# Design notebook: a minibinder for an HNH/ENDO VII family nuclease

The target is an HNH/ENDO VII family nuclease from Gammaproteobacteria.

Target sequence: MPYLVKPLTPGTRFYVSSSGDTLDAKAFSRNSDFRVGVRDSVWADAVDANTGLVSDPLSGVVMDSTQPWDMGHRPGMEYWKERDSAINRWLDNRDVMTRKQFLDRMNDPSRYRPELPSSNRSHRGEDISNEFWK

Starting binder, the first working design: MEEVIKKILEAVKNLKPTEVEFEDENGEEWILDADLLESPDGDYYLDLIVYHPDKKVIFFIAKTPIKNPKEMTEEELLEIMERLEYEE

The predicted pose of the binder on its target:
Amino acid sequence: MPYLVKPLTPGTRFYVSSSGDTLDAKAFSRNSDFRVGVRDSVWADAVDANTGLVSDPLSGVVMDSTQPWDMGHRPGMEYWKERDSAINRWLDNRDVMTRKQFLDRMNDPSRYRPELPSSNRSHRGEDISNEFWK
Amino acid sequence: MEEVIKKILEAVKNLKPTEVEFEDENGEEWILDADLLESPDGDYYLDLIVYHPDKKVIFFIAKTPIKNPKEMTEEELLEIMERLEYEE
Repeated sequence: MPYLVKPLTPGTRFYVSSSGDTLDAKAFSRNSDFRVGVRDSVWADAVDANTGLVSDPLSGVVMDSTQPWDMGHRPGMEYWKERDSAINRWLDNRDVMTRKQFLDRMNDPSRYRPELPSSNRSHRGEDISNEFWK
Repeated sequence: MEEVIKKILEAVKNLKPTEVEFEDENGEEWILDADLLESPDGDYYLDLIVYHPDKKVIFFIAKTPIKNPKEMTEEELLEIMERLEYEE
């Protein structure tokens, strides 16, 4: 299979199970970009049926889709929590999630809501940029 | 191996993720996941990940820009796959 590549990062970090199996530290990373259509779905789902507008959930300010906006995680749905959960399932050999299953979950539009970048920064403790985990 | 390429190409042209099982030279089974991603600016990227499900070893292939996924040719995809063999 000439298209197989070696691990992308020499010296790759691993988690080690109690049985001695290894898990690549990037097994449950995600890309900073989302699958095609996910951002559009998040915006569309946030449109108020009565007003036709999208508003920032923290400030109440009406948002404009042509201006910068962030894929804000709904409370309790932060990427780092989901990644840690997936790693712990693997460590415990309990309901082990494949990488595809993890990415399917992280690309579920129902997990997000549009937020102004300023409001998203106020949730700093959940800042899970994919750039840290690639 | 042409079967893997054709499946990935079909998924890319339909703007959908796909997963393909394949065997290496030693008969070991691997999984390739292909995701088609979109930046906020509307740029497309192909994200390829190869992993061994039983050994839980991940080989991470990388994100490659795609100009026009619906018009991608088999030759273009082959070039992407070959380039990634040597780089992340």

Every structure here, and every effect on binding, comes from a structure prediction model's scoring of the interface; nothing has been measured.

## 1. M1K + E19V + L37I

The variant carrying M1K, E19V and L37I is much less likely to bind than the working design, by the model, and is set aside. M1 sits in the binder's N-terminal loop against the target's own M1, and K1 loses that contact. On strand 1, E19 lies against the target's K100; V19 still does, but without a negative charge to offer the lysine. On strand 2, L37 nestles among the target's N31, D33, F34 and R35, and I37 keeps all four neighbors. The lost charge at position 19 may contribute, but the three mutations cannot be separated.

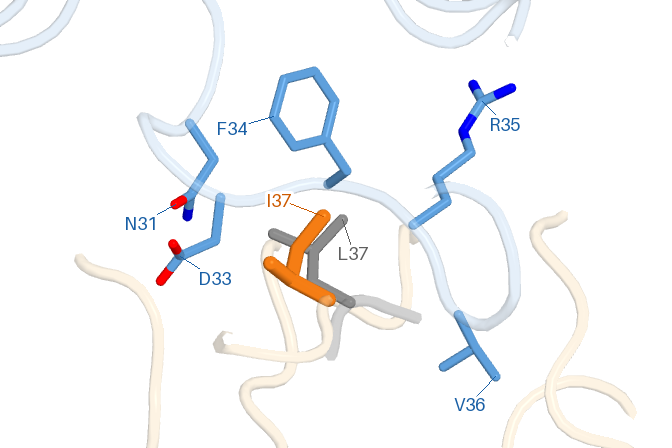
Close-up of L37I, with the old side chain in gray, the new one in orange and the target's N31, D33, F34, R35 and V36 in blue. In every panel, a dashed line is a polar contact in that particular model; the text goes by what most predictions agree on, which may be fewer bonds.

## 2. Y44K + K55N + V57G

With Y44K, K55N and V57G together, the variant scores above the working design and replaces it, so all three mutations are carried forward. K44, on strand 3, covers the target's V36 as Y44 did. The larger change is in the loop after that strand: K55 only grazes the target's T22, whereas N55 rests against L23 and A27 and pairs backbone to backbone with D24. G57 makes slight contact with D24, where V57 had none. The binder also resettles, and its D33 and E87 form salt bridges with the target's R99 and K26. A small polar residue probably fits this loop better than a long charged one, though the gain belongs to the set.

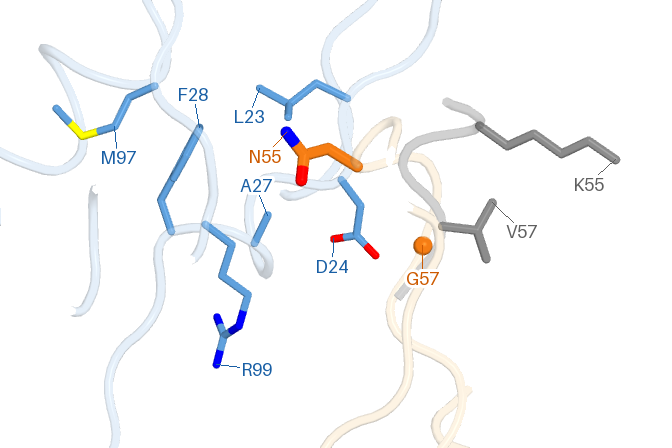
Close-up of K55N and V57G, with the old binder laid onto the new pose and the target's L23, D24, A27, F28, M97 and R99 drawn.

## 3. E19M + E38D + K63V

This variant combines E19M, E38D and K63V, and it falls far below the working design, which stays in place. The model no longer gives a dependable placement for the binder, so the new side chains cannot be read contact by contact. What is at stake is clear from the working design. E19 lies against the target's K100, E38 pairs with F34 through the backbone and reaches the backbone of G37, and K63, on strand 4, hydrogen-bonds to N31 and forms a salt bridge with D33. Valine cannot replace that positive charge, which is one likely reason for the drop.

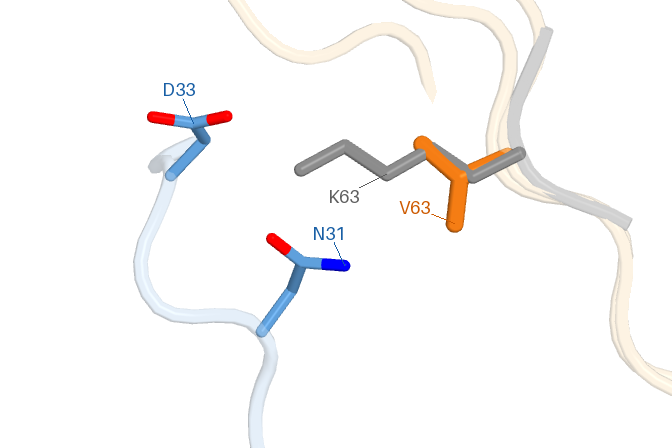
Close-up of K63V, with the variant laid onto the earlier design's pose and the target's N31 and D33 drawn.

## 4. E19I + L37I + E88N

E19I, L37I and E88N are tested together, and the complex is predicted to be strongly destabilized relative to the working design, which is kept. I19 still touches the target's K100, but as a neutral side chain. I37 again holds the same four target neighbors as L37. At the C-terminal end, E88 makes a backbone hydrogen bond to the target's R13, and N88 has no steady contact. The pose moves too, and the binder's D33 and E87 lose their salt bridges to R99 and K26. Loss of charge pairing is a plausible part of the result, while the contacts of I37 give no explanation of their own.

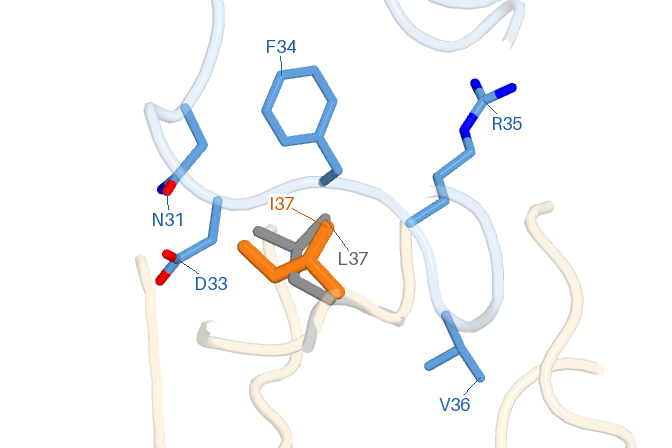
Close-up of L37I, with the target's N31, D33, F34, R35 and V36 drawn.

## 5. L36F + G57L + E88D

The next variant has L36F, G57L and E88D, and it is less likely to bind than the working design, by the model; none of the three is kept. L36, in the middle of strand 2, pairs with the target's V36 through the backbone and covers its side chain. F36 keeps the pairing but loses the side-chain packing, perhaps because the ring is too bulky for the space. L57 gains contact with the target's F14 and T22, which does not rescue the score. D88 gives up the backbone hydrogen bond to R13 and only brushes K26.

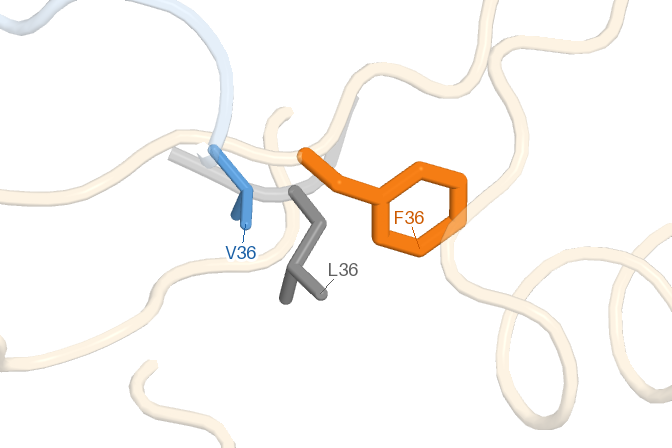
Close-up of L36F, with the target's V36 drawn.

## 6. P40D + Y51E

P40D and Y51E give a variant that scores below the working design, so the latter stands. P40 follows strand 2 and lies against the target's R39; D40 stays there and adds a salt bridge. On strand 3, Y51 rests on the target's R99, while E51 hardly meets it. The pose shifts as well, costing the salt bridges from the binder's D33 and E87 and the backbone pairing of N55 with D24. One new charge pair apparently does not make up for contacts lost elsewhere.

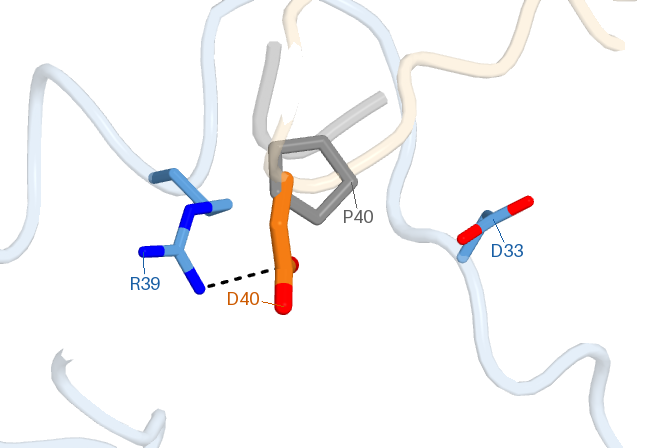
Close-up of P40D, with the target's D33 and R39 drawn.

## 7. E19A + K44E

Here E19A joins K44E, and the pair is predicted to destabilize the complex; the working design is unchanged. A19 remains beside the target's K100 but is small and uncharged. E44 makes only slight contact with V36, which K44 covers. The binder's L37 and K63 also lose some of their packing, on D33 and N31 respectively. New contacts appear, including a salt bridge from the binder's K56 to the target's D21, yet the score still drops. Losing the negative charge opposite K100 may matter, though K44E could be equally responsible.

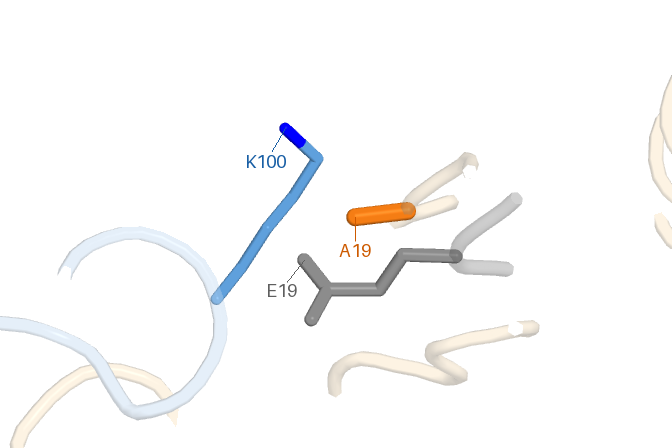
Close-up of E19A, with the target's K100 drawn.

## 8. L36N + K44I

L36N and K44I both alter the binder's surface over the target's V36, and the variant scores below the working design, which is retained. N36 keeps the backbone pairing with V36 but not the packing, as expected when a greasy side chain becomes a polar one. I44, although hydrophobic, touches V36 less than K44 does. The pose shifts, and the binder's D33 and E87 lose their salt bridges. Less cover over V36 is a reasonable explanation, shared between the two mutations.

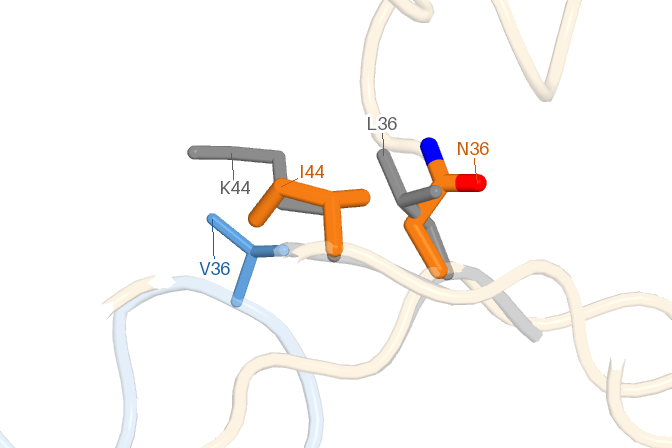
Close-up of L36N and K44I, with the old binder laid onto the new pose and the target's V36 drawn.

## 9. D35L + L37I

D35L and L37I, two mutations on strand 2, leave a variant far less likely to bind than the working design, by the model, and neither is kept. The binder's placement becomes unreliable, so no new contacts can be trusted. In the working design, D35 forms a salt bridge with the target's R35, and L37 sits among N31, D33, F34 and R35. Leucine at 35 cannot pair with the arginine's charge, which probably hurts; the share due to I37 is unknown.

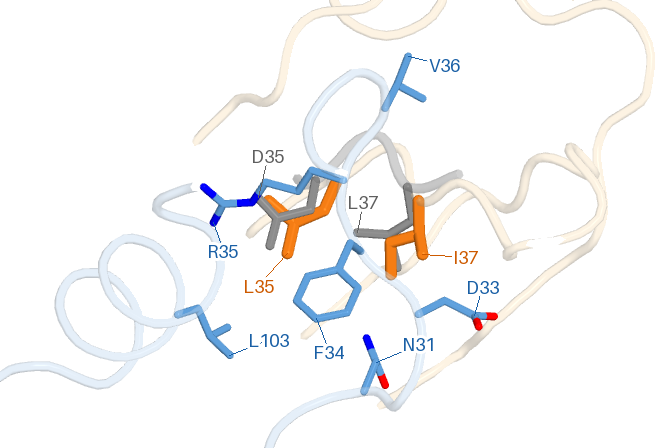
Close-up of L37I and D35L, with the target's N31, D33, F34, R35, V36 and L103 drawn.

## 10. E38K + D47S + E88Q

With E38K, D47S and E88Q in place, the variant falls far below the working design, which remains the reference. K38 preserves the backbone pairing with the target's F34 and the packing on V36, but not the side-chain hydrogen bond to the backbone of G37. S47 loses a slight contact with N31, and Q88 loses the backbone hydrogen bond to R13. A positive charge at 38 may sit poorly near the target's R35 and R39, even though it removes E38's repulsion with D40. The pose also shifts, so the cause remains mixed.

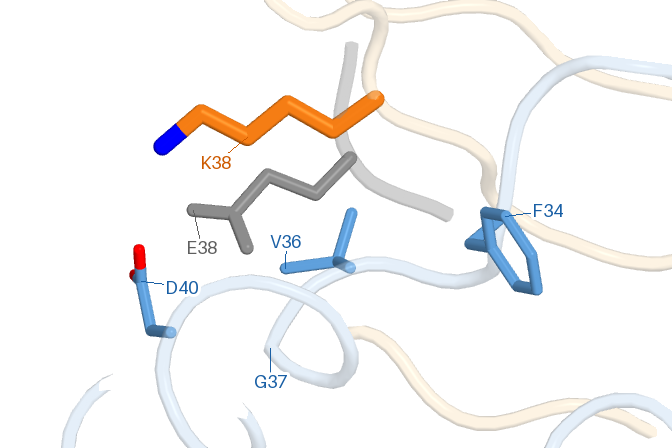
Close-up of E38K, with the target's F34, V36, G37 and D40 drawn.

## 11. D43T + I58D

D43T and I58D make a variant that is more likely to bind than the working design, by the model, and both mutations are carried forward. Position 43, on strand 3, has no steady target contact before or after. I58, in the loop near the target's K26, packs on that lysine and makes a backbone hydrogen bond to D24; D58 merely grazes D24. Next to it, the binder's F59 gains packing on D24. The contacts do not fully explain the gain, but a polar side chain may suit this charged, exposed loop better than isoleucine.

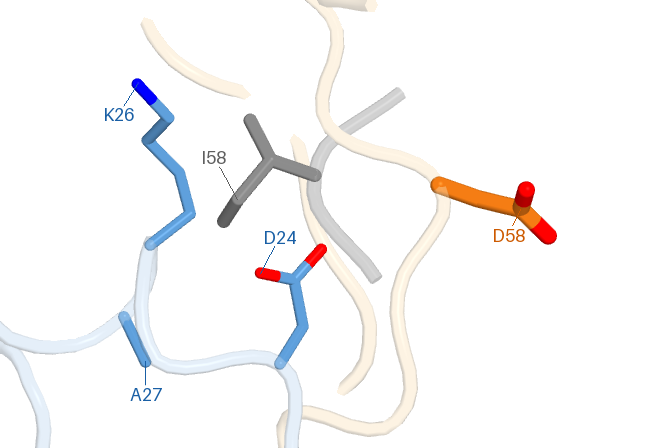
Close-up of I58D, with the target's D24, K26 and A27 drawn.

## 12. I5T + P17A + D47K

I5T, P17A and D47K together score below the working design, which now includes T43 and D58 and stays as it is. I5, on helix 1, does not touch the target, and neither does T5. A17 still lies against the target's R35. K47 gains a hydrogen bond and packing with N31, and the binder's Y45 picks up contact with D33. Meanwhile I49 leaves R99 and F59 leaves A27. The local gains evidently do not offset the rest, and the contacts do not single out a cause.

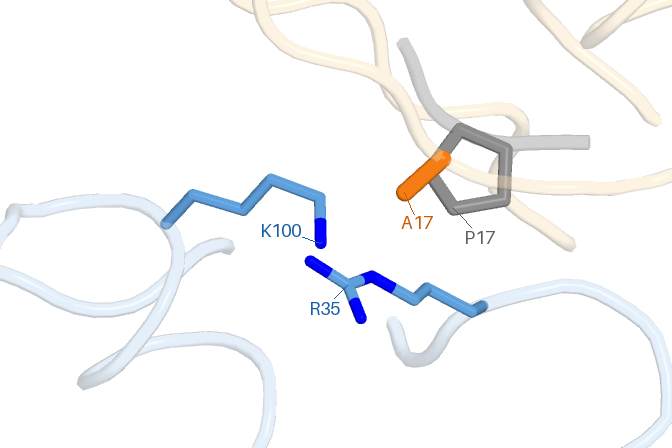
Close-up of P17A, with the target's R35 and K100 drawn.

## 13. I8V + K56P

I8V and K56P produce a variant that scores level with the working design, so nothing changes. I8 is on helix 1, away from the target, and V8 is a similar greasy residue. In the loop, K56 only skims T22 and D24, while P56 packs on A27. The binder's D33 loses its salt bridge with R99 and N55 its pairing with D24, but F59 gains packing on R99. Gains and losses seem to balance, which suggests that neither lost contact is indispensable.

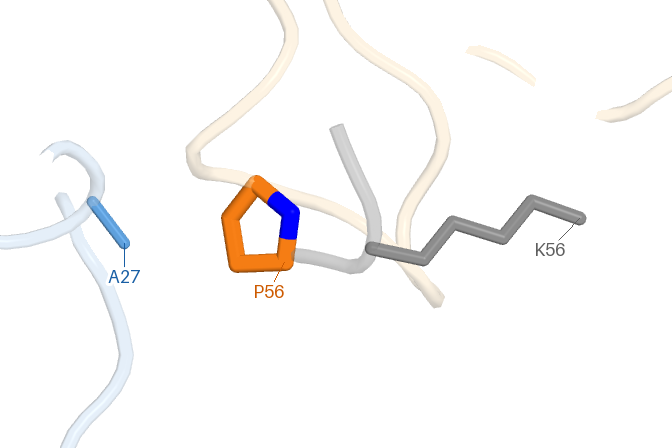
Close-up of K56P, with the old binder laid onto the new pose and the target's A27 drawn.

## 14. T18V + D47K

T18V and D47K are predicted to destabilize the complex, and the working design holds. V18, on strand 1, gains a faint contact with the target's K100. K47 again forms a hydrogen bond and packs on N31. In the shifted pose, however, the binder's D33 loses its salt bridge with R99, and N55 and F59 lose packing on A27 and D24. The added lysine contact may come at the expense of this loop.

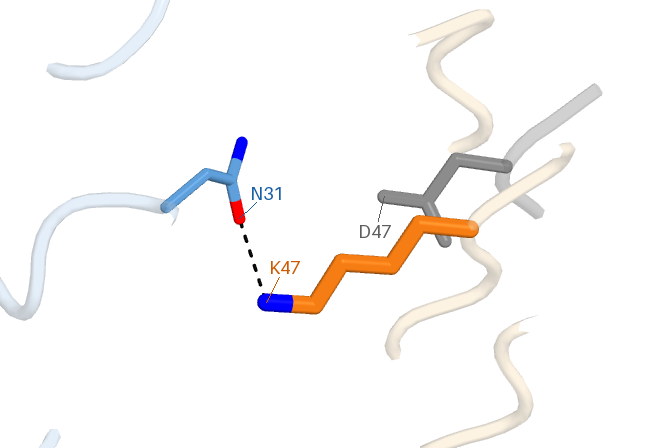
Close-up of D47K, with the target's N31 drawn.

## 15. P17A + F60T

P17A returns, now with F60T, and the variant is less likely to bind than the working design, by the model; it is not adopted. A17 makes weaker contact with the target's R35, as a smaller side chain might. F60, on strand 4, does not touch the target, so any effect of T60 would have to be indirect. At the C-terminal end, the binder's E87 loses its salt bridge with K26 and E88 its backbone hydrogen bond to R13.

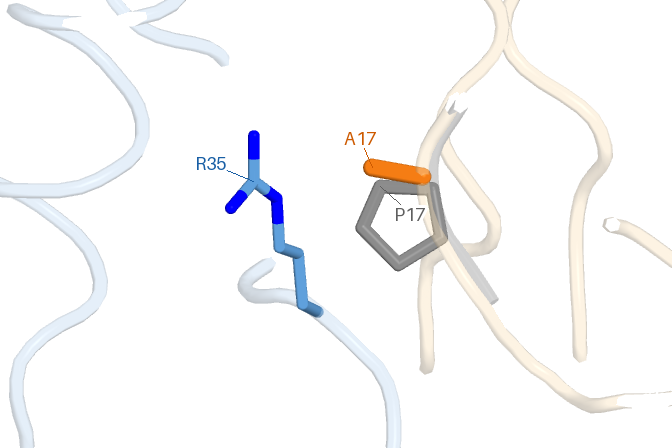
Close-up of P17A, with the target's R35 drawn.

## 16. L37I + Y51L + F59L

L37I, Y51L and F59L are combined, and the result scores far below the working design, which is kept. I37 once more retains L37's contacts. L51 only brushes the target's A27 and R99, where Y51 packs firmly on R99. L59 keeps K26 but loses D24 and A27. Replacing two aromatic rings with smaller side chains probably thins the contact around R99 and A27, but I37 is also present and cannot be excluded.

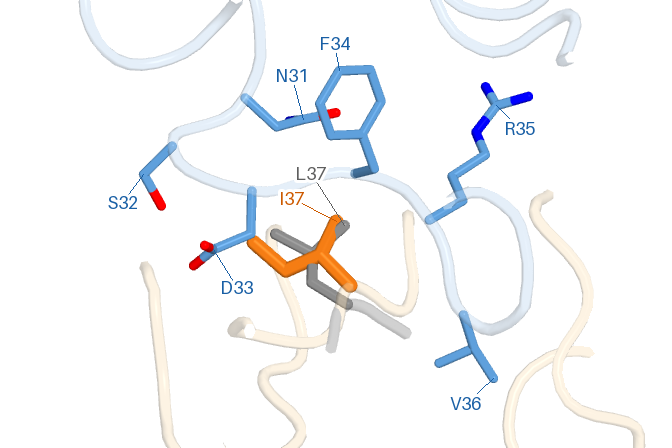
Close-up of L37I, with the target's N31, S32, D33, F34, R35 and V36 drawn.

## 17. E38Q + I49T + E87L

E38Q, I49T and E87L leave the predicted binding essentially unchanged, and the working design stays. Q38 keeps the backbone pairing with the target's F34 and the packing on V36 while shedding the like charge near D40. T49 touches R99 less than I49 does. L87 gives up the salt bridge with K26 but packs on both R13 and K26. Relief from repulsion may offset the losses.

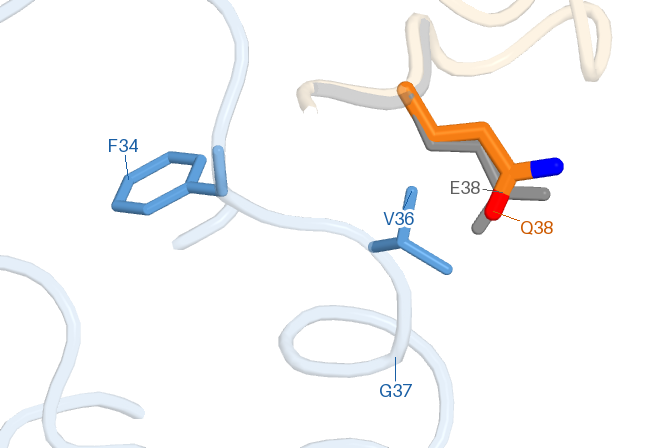
Close-up of E38Q, with the target's F34, V36 and G37 drawn.

## 18. N55E + F59H + K63Y

This variant brings in N55E, F59H and K63Y, and it is predicted to be strongly destabilized; the working design remains. E55 loses the backbone pairing with the target's D24 and has only light contacts nearby. H59 and Y63 have no steady contact, so F59's packing and K63's salt bridge with D33 both vanish. A negative side chain beside D24 and the loss of the positive charge at 63 are likely contributors.

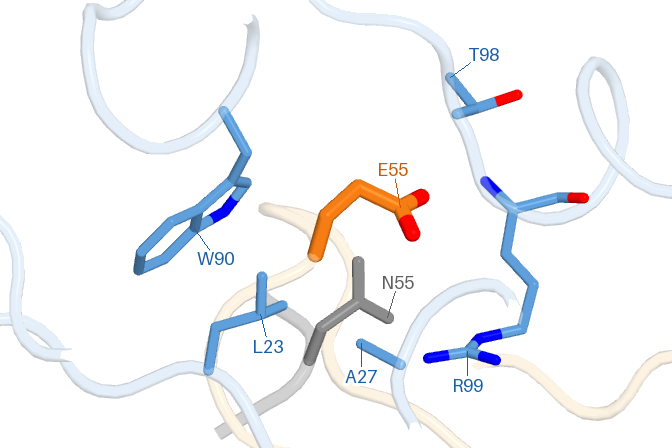
Close-up of N55E, with the target's L23, A27, W90, T98 and R99 drawn.

## 19. L37I + N55Q

L37I and N55Q give a variant that ranks far below the working design and is rejected. I37 holds the same four target residues as before. Q55 trades the backbone pairing with D24 and the packing on A27 for contact with T98 and a side-chain hydrogen bond to the backbone of R99. The longer side chain may pull the loop from its favored place, but the contacts do not account for so large a drop.

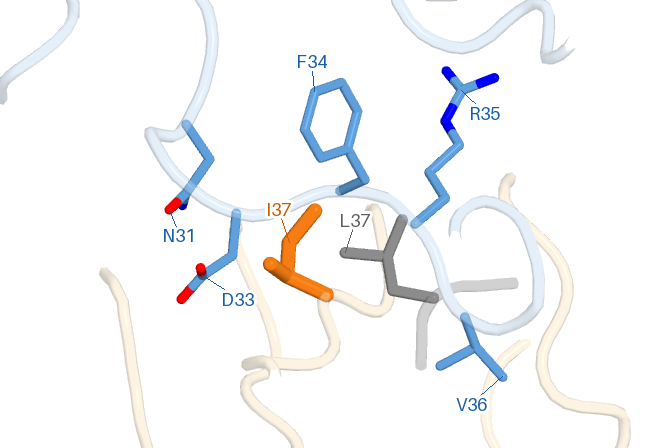
Close-up of L37I, with the target's N31, D33, F34, R35 and V36 drawn.

## The final design

The best design overall is the working design from variant 11, carrying Y44K + K55N + V57G + D43T + I58D. It is predicted to be far more likely to bind than the starting binder.

Final sequence: MEEVIKKILEAVKNLKPTEVEFEDENGEEWILDADLLESPDGTKYLDLIVYHPDNKGDFFIAKTPIKNPKEMTEEELLEIMERLEYEE

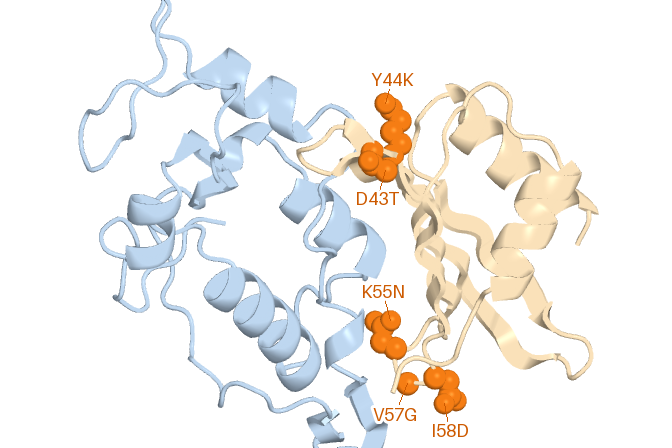
The whole final complex, with the target in pale blue, the binder in pale orange and the side chains that differ from the start as orange spheres.

## What this target wants from a binder

The predictions favor a binder strand running along the target's N31 to G37. At its center, L36 should stay a leucine that covers the target's V36; phenylalanine and asparagine both accompany losses. L37 also looks best left alone. Isoleucine appears there in five variants, all far worse, yet always with other mutations and with no contact that explains it.

Charge matching matters around this strand. The predictions favor acids at D35, facing the target's R35, and at E19, facing K100, and a lysine at K63, facing D33. Neutral replacements at all three appear only in losing variants, though never alone. Position 38 tolerates glutamine, but lysine there comes with a large loss. K44 is favored over tyrosine, glutamate or isoleucine, again only in combinations.

In the loop near D24 and A27, the favored pattern is a small polar N55, a glycine at 57, an aspartate at 58 and an aromatic F59. Y51 is best kept aromatic against R99.

Some contacts look expendable: the salt bridges from the binder's D33 to R99 and from E87 to K26 can each disappear without a predicted loss. New contacts are no guarantee either. D47K gains a hydrogen bond to N31 and P40D a salt bridge with R39, yet both belong to variants that score lower. What to avoid, then, is giving up the strand's leucines or its matched charges for an extra contact at the edge.